Interface mutations in a minibinder against a Nocardioides DUF4439 protein

The target was a DUF4439 domain-containing protein from Nocardioides.

Target sequence: MSGADLASDRLADALQRVLATEHAAVWTFGSLGAATSQSATPELFARVGRAWEEHRDRRDRLHALLLDLGREPVGSEAAYTVPSPIGRPDDVERAAARVERAGTQAWAFLVASTTGGTRRWAAGVLTELAVSAVRFGAEPEPMPGAGDLLPR

Starting binder sequence: MTEEEKELYRKARKIAEFVLKVVKEDGLDIEAWRDKVARELAKVVGPKKGEEIAREVIERLKRE

Computed backbone of the complex, before any changes:
Amino acid sequence: MSGADLASDRLADALQRVLATEHAAVWTFGSLGAATSQSATPELFARVGRAWEEHRDRRDRLHALLLDLGREPVGSEAAYTVPSPIGRPDDVERAAARVERAGTQAWAFLVASTTGGTRRWAAGVLTELAVSAVRFGAEPEPMPGAGDLLPR
Amino acid sequence: MTEEEKELYRKARKIAEFVLKVVKEDGLDIEAWRDKVARELAKVVGPKKGEEIAREVIERLKRE
Repeated sequence: MSGADLASDRLADALQRVLATEHAAVWTFGSLGAATSQSATPELFARVGRAWEEHRDRRDRLHALLLDLGREPVGSEAAYTVPSPIGRPDDVERAAARVERAGTQAWAFLVASTTGGTRRWAAGVLTELAVSAVRFGAEPEPMPGAGDLLPR
Repeated sequence: MTEEEKELYRKARKIAEFVLKVVKEDGLDIEAWRDKVARELAKVVGPKKGEEIAREVIERLKRE
């Protein structure tokens, strides 16, 4: 097995791992959107909807990248754990912040695991997620484990 | 600045430090990332402070 084959396998494995994370994010933001009142909290509803669209787009691009590599993209799970009580706007925000922060960790791993155009794209997504997490109320610093995901 | 505004500025600076350090450590040109980072930070602190933070963090990281 050549070094190019090993690098391609490593790239595909990283893409699959992040794709799995995006499947969960799409499902979760769909659930948060369903739990958010457009009439009572129109700004939160819009923010959750935009986050859903961004995760969907990232999922779709990861899927396409894996197909371009000749790999079978992982599918979504049959079911995901339903978030804790999300009936109040504060609950929705906390759940959204948690998902975006987890996304930041996953996408930092992708940056560390890739090169070239994929790395540049992943760094862009990382920037977007880091900001989105704070806008939903998260602390901006990576959790202690995030340093293990940073390159080299 | 209010305490809330100071807190948002602190958070925005930490975002920039994290992202731009990742970019630098991975061999990307951090100057090329100034505009993207500034635009995203503007969502937290406004365009002027977003640009300021992006510039300052890049300058600091280039000295390391």

Nothing here was measured experimentally; all structures and binding effects were computed.

The first mutant, F18K, was predicted to bind more weakly than the starting design. F18, on the binder's first helix, had rested against target T104 and L126, and with lysine there the binder could not be placed reliably. A charged side chain was probably a poor substitute for a ring on this largely nonpolar patch. The starting design remained the template, the sequence on which the next mutant was built.

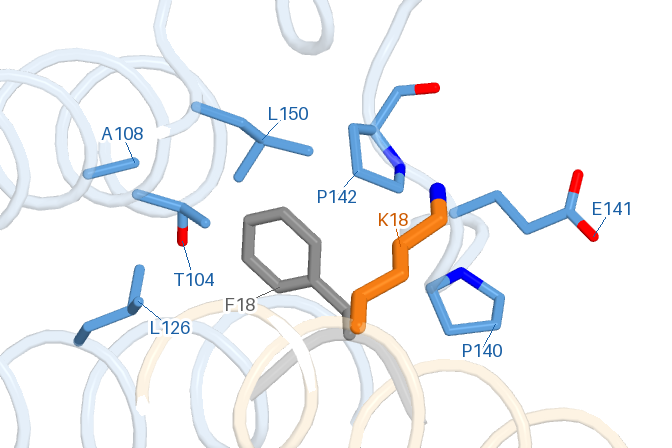
F18K overlaid on the template's pose near target T104, L126 and E141, with the old side chain gray, the new one orange and target residues blue. Dashes in these pictures mark polar contacts in a single prediction; the text goes by what most predictions agree on, which may be fewer bonds.

Together, D26P, E40Q and K43Q were predicted to strengthen binding greatly. At the end of the first helix, P26 kept the backbone hydrogen bond and packing with target R119, but gave up aspartate's salt bridge to it and its contact with target V111. On the second helix, Q40 removed a negative charge beside target E128 and lost contact with target V131, while Q43 added a hydrogen bond to target R135. The gain could not be assigned to any one mutation, and all three entered the template.

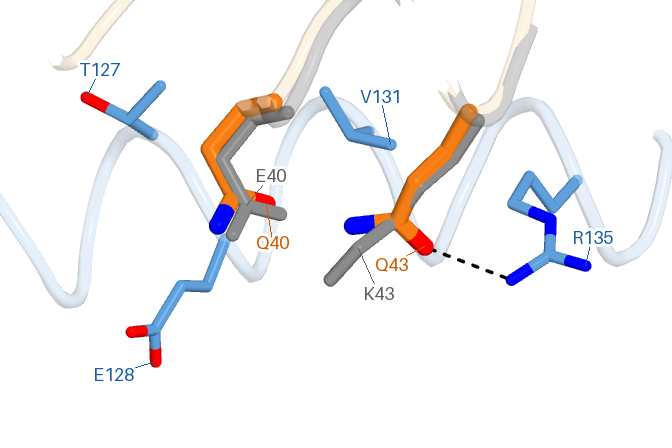
E40Q and K43Q with target T127, E128, V131 and R135.

P26A was predicted to improve binding and was carried forward. Alanine made the same backbone hydrogen bond and packing contact with target R119, and binder V22 lost a contact with target A108, so the contacts did not explain the gain. Alanine may simply have suited the helix better than proline, whose ring constrains the backbone.

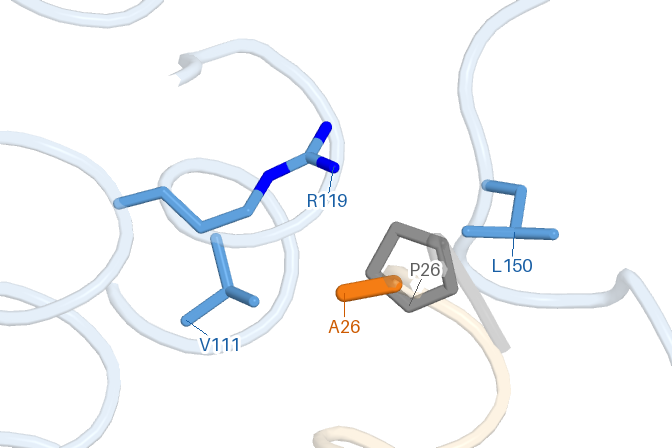
P26A with target V111, R119 and L150.

With K36A and L41F, both on the second helix, predicted binding was greatly reduced. K36 had only grazed target G124, as L41 had target V131, yet the mutant had no dependable binding pose. Losing a positive charge near target E128 or crowding the helix with a ring could have been responsible, but neither mutation was tested alone. Both were dropped.

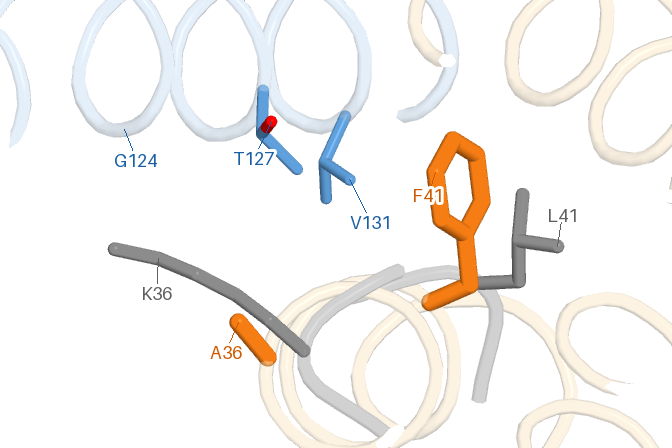
K36A and L41F with target G124, T127 and V131.

The first-helix pair K11R and K21L was predicted to impair binding severely. In the template, K11 lay against target V134 and P140, and K21 against M143 and P144 in a target loop. Lysine can pack on such nonpolar residues through its hydrocarbon stem while leaving its charge in water. The mutant's position was too uncertain to show what replaced these contacts, and the template was retained.

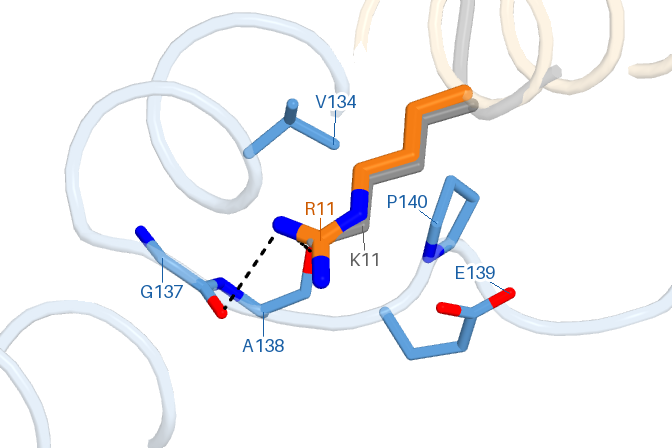
K11R with target V134, E139 and P140.

K21E was predicted to bind much more weakly and was set aside. Where lysine had packed against target M143 and P144, glutamate only brushed M143. Its shorter stem probably offered this loop less nonpolar surface, and the reversed charge may have been unwelcome near a stretch that includes target E139 and E141.

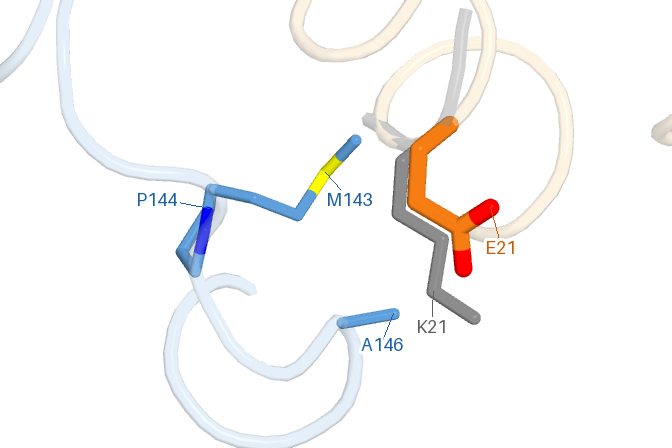
K21E with target M143, P144 and A146.

On its own, K11R was predicted to weaken binding sharply. Arginine kept the contacts with target V134 and P140 and added a salt bridge to target E139, so the contacts gave no reason for the loss. An extra charge pair did not guarantee better predicted binding, and K11 stayed. This mutation could also have accounted for the result of the earlier pair, leaving the effect of K21L unknown.

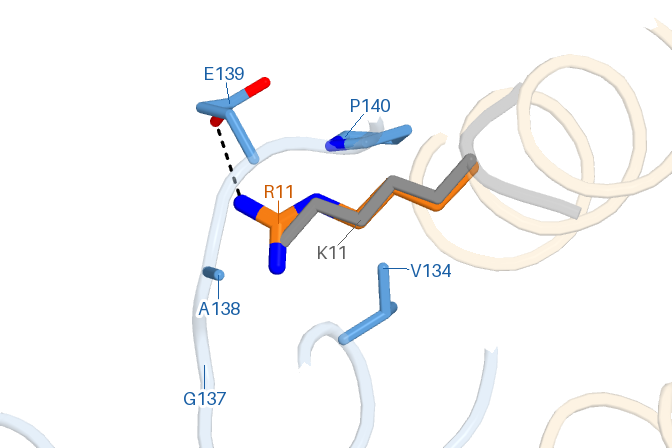
K11R with target V134, A138, E139 and P140.

The mutant combining Q43K and R60V was predicted to bind more tightly and became the template. Restoring lysine at 43 kept the packing against target V131 and R135 but removed the hydrogen bond to R135. On the third helix, R60 had made marginal contact with target M143, whereas V60 had no persistent target partner. These losses did not account for the improvement, which could have come from either mutation or both.

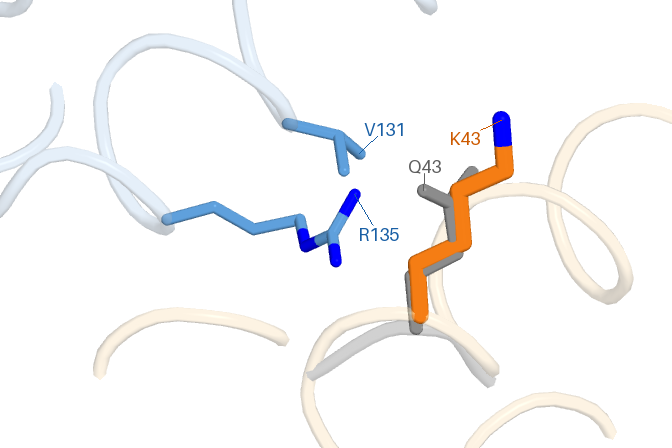
Q43K with target V131 and R135.

W33Y greatly reduced predicted binding. From the second helix, tryptophan had spanned target R120, A123 and G124; tyrosine reached only A123, although binder Q40 picked up a contact with target V131. Alanine and glycine leave a shallow surface on a helix, which the broad indole probably covered better than a single ring could. W33 was kept.

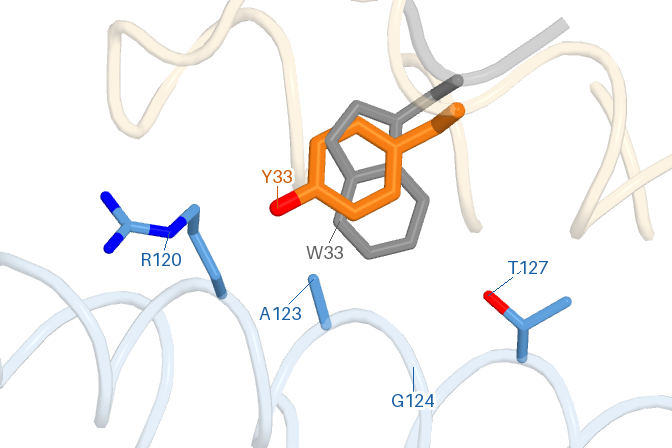
W33Y with target R120, A123, G124 and T127.

E17W, on the first helix, was predicted to impair binding substantially and was not adopted. Glutamate had made no consistent contact with the target. Tryptophan reached target M143, and binder Q40 gained target V131, but binder K21 lost its contact with target P144. The large ring may have disturbed the way the neighboring binder residues met this loop.

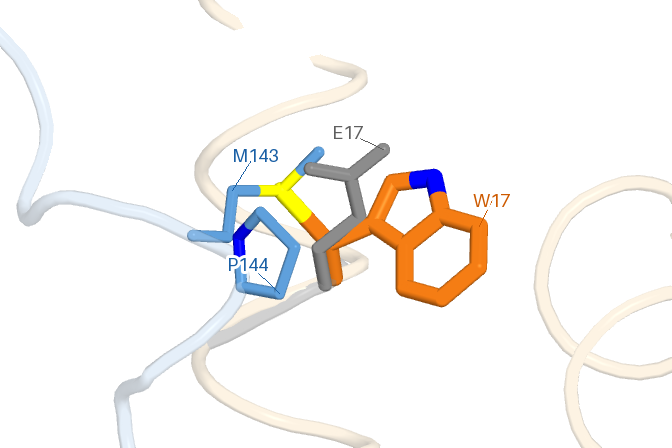
E17W with target M143 and P144.

Introducing K11L and F18L together was predicted to weaken binding greatly. K11 had packed against target V134 and P140, and F18 against target L126, E141 and L149, but no reliable arrangement emerged for the double mutant. Leucine has neither lysine's reach and charge nor phenylalanine's flat face, and either difference could have mattered. The template did not change.

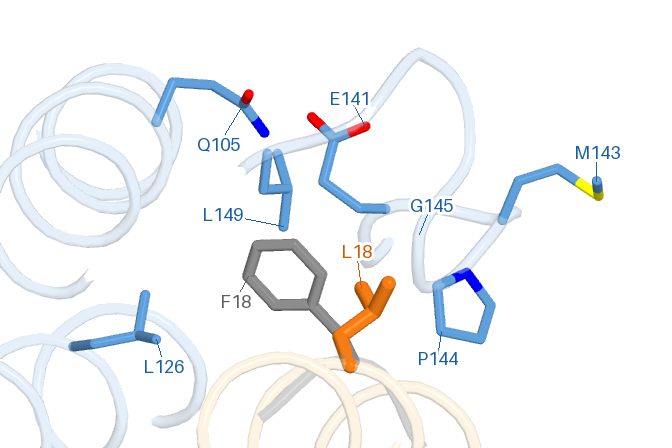
F18L overlaid on the template's pose near target L126, E141 and L149.

For the triple mutant I15M, K21R and K43M, predicted binding was much reduced. On the first helix, M15 kept target A130 and V134 but exchanged V131 for P140, and R21 left target P144 for a glancing contact with A146. M43 retained target R135 but lost V131. Binder F18 also shifted from target L126 and E141 to M143, while binder Q40 and V44 gained target V131 and R135, respectively. The new side chains seemed to rearrange the packing broadly, with no single cause identifiable, and none was kept.

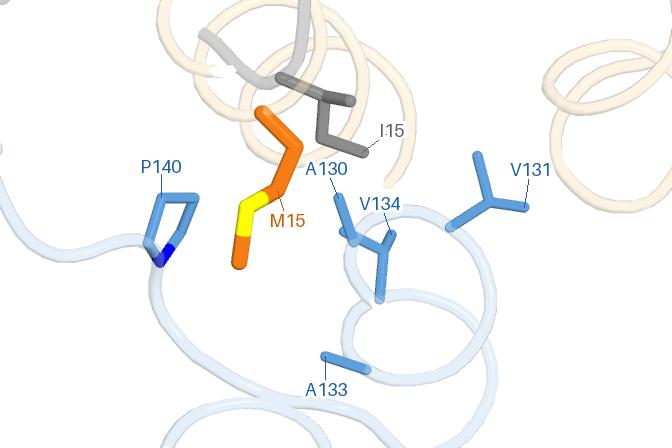
I15M with target A130, V131, V134 and P140.

Q40E, a return to the starting residue, was predicted to strengthen binding and joined the template. Glutamate kept the contacts with target T127 and E128 and added V131. It placed a negative charge near target E128, but binder K36 now packed against E128 and formed a salt bridge with it. That pairing and the extra packing plausibly outweighed the repulsion. The result also suggested that E40Q had not driven the earlier gain of the triple mutant containing it.

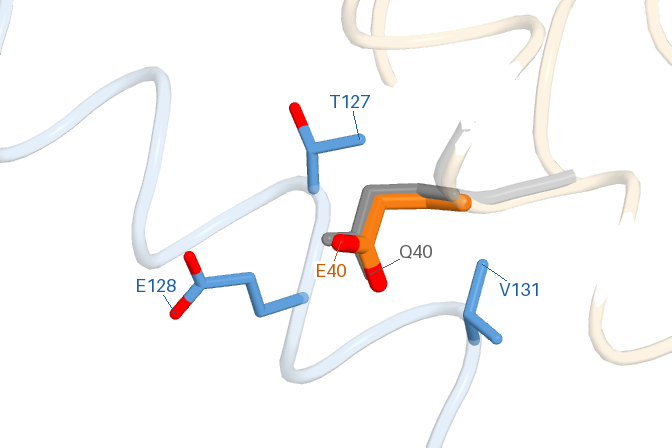
Q40E with target T127, E128 and V131.

A mutant carrying V22L and L28I was predicted to bind far more weakly. On the first helix, L22 kept target L126 but traded V111 for M143, and in the following loop I28 moved from target R119 to R120. Binder F18 lost target P144, and binder K21 lost both M143 and P144. The altered shapes may have displaced the first helix from the target loop. Neither mutation was retained.

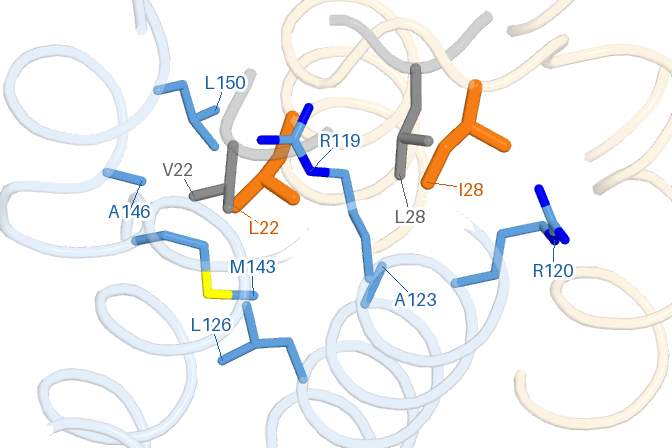
V22L and L28I with target R119, R120, L126 and M143.

F18K, made this time on the current template, was predicted to impair binding severely. Phenylalanine had contacted target L126, E141 and P144, whereas lysine found no stable partner, even with the acidic E141 nearby. Binder K21 also lost target M143 and P144, suggesting that the ring helped hold this part of the interface together. F18 stayed.

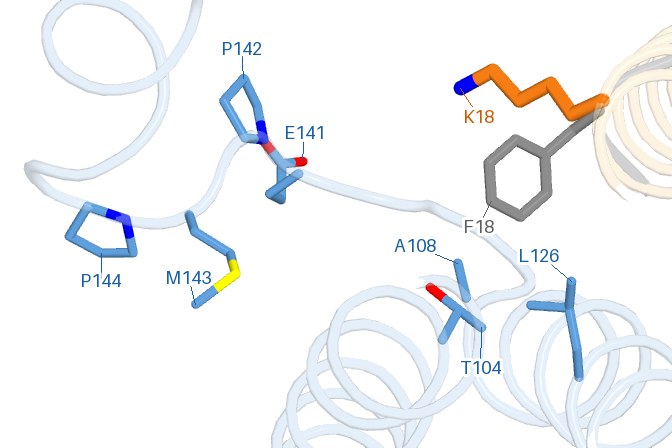
F18K with target L126, E141, M143 and P144.

With L28I alone, predicted binding was greatly reduced, and leucine was kept. Isoleucine still lay against target R119, but binder K36 lost its packing with target E128. That small change hardly explained so large an effect, although branching next to the backbone may have strained the binder's loop. L28I could thus have been enough to explain the result with V22L, whose own effect remained unresolved.

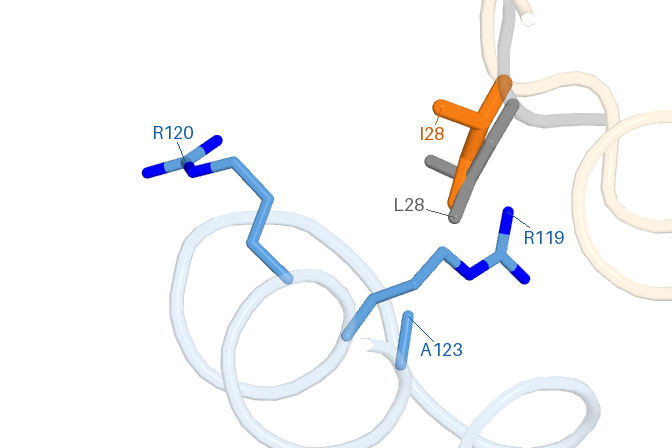
L28I with target R119, R120 and A123.

The best design overall was the template that resulted from Q40E. It differed from the start only by D26A and R60V, had a confidently modelled interface, and was predicted to bind much more tightly.

Final binder sequence: MTEEEKELYRKARKIAEFVLKVVKEAGLDIEAWRDKVARELAKVVGPKKGEEIAREVIEVLKRE

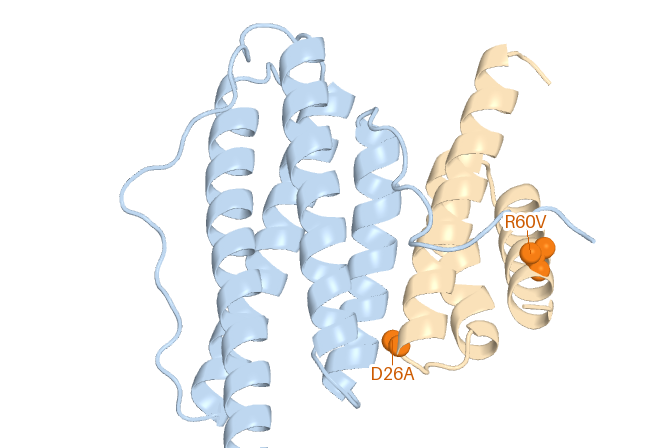
The whole final complex, with the target pale blue, the binder pale orange and side chains that differ from the start as orange spheres.

The predictions favored a binder whose first helix laid nonpolar side chains along the target: I15 against target A130, V131 and V134, V19 against target T127, V22 against target V111 and L126, and an aromatic F18 against target L126, E141 and P144. Lysines flanked this strip, with binder K11 and K14 meeting target P140 and binder K21 meeting target M143 and P144. Single mutations supported the choices at 11, 18 and 21, while the others rested on contacts or combined mutations. Beside target R119, the preferred arrangement was leucine at 28 and alanine at 26, which kept the backbone hydrogen bond without a salt bridge.

On the second helix, the predictions favored the broad ring of W33 over target R120, A123 and G124, and glutamate at 40 against target T127, E128 and V131. In that arrangement binder K36 paired with target E128, and binder K43 lay against target V131 and R135. The changes to avoid were lysine at 18, a smaller ring at 33, an acid at 21 and a bulky tryptophan at 17. Even the conservative K11R and L28I carried large predicted penalties, so at those positions the predictions favored keeping the exact side-chain shape as well as the chemistry.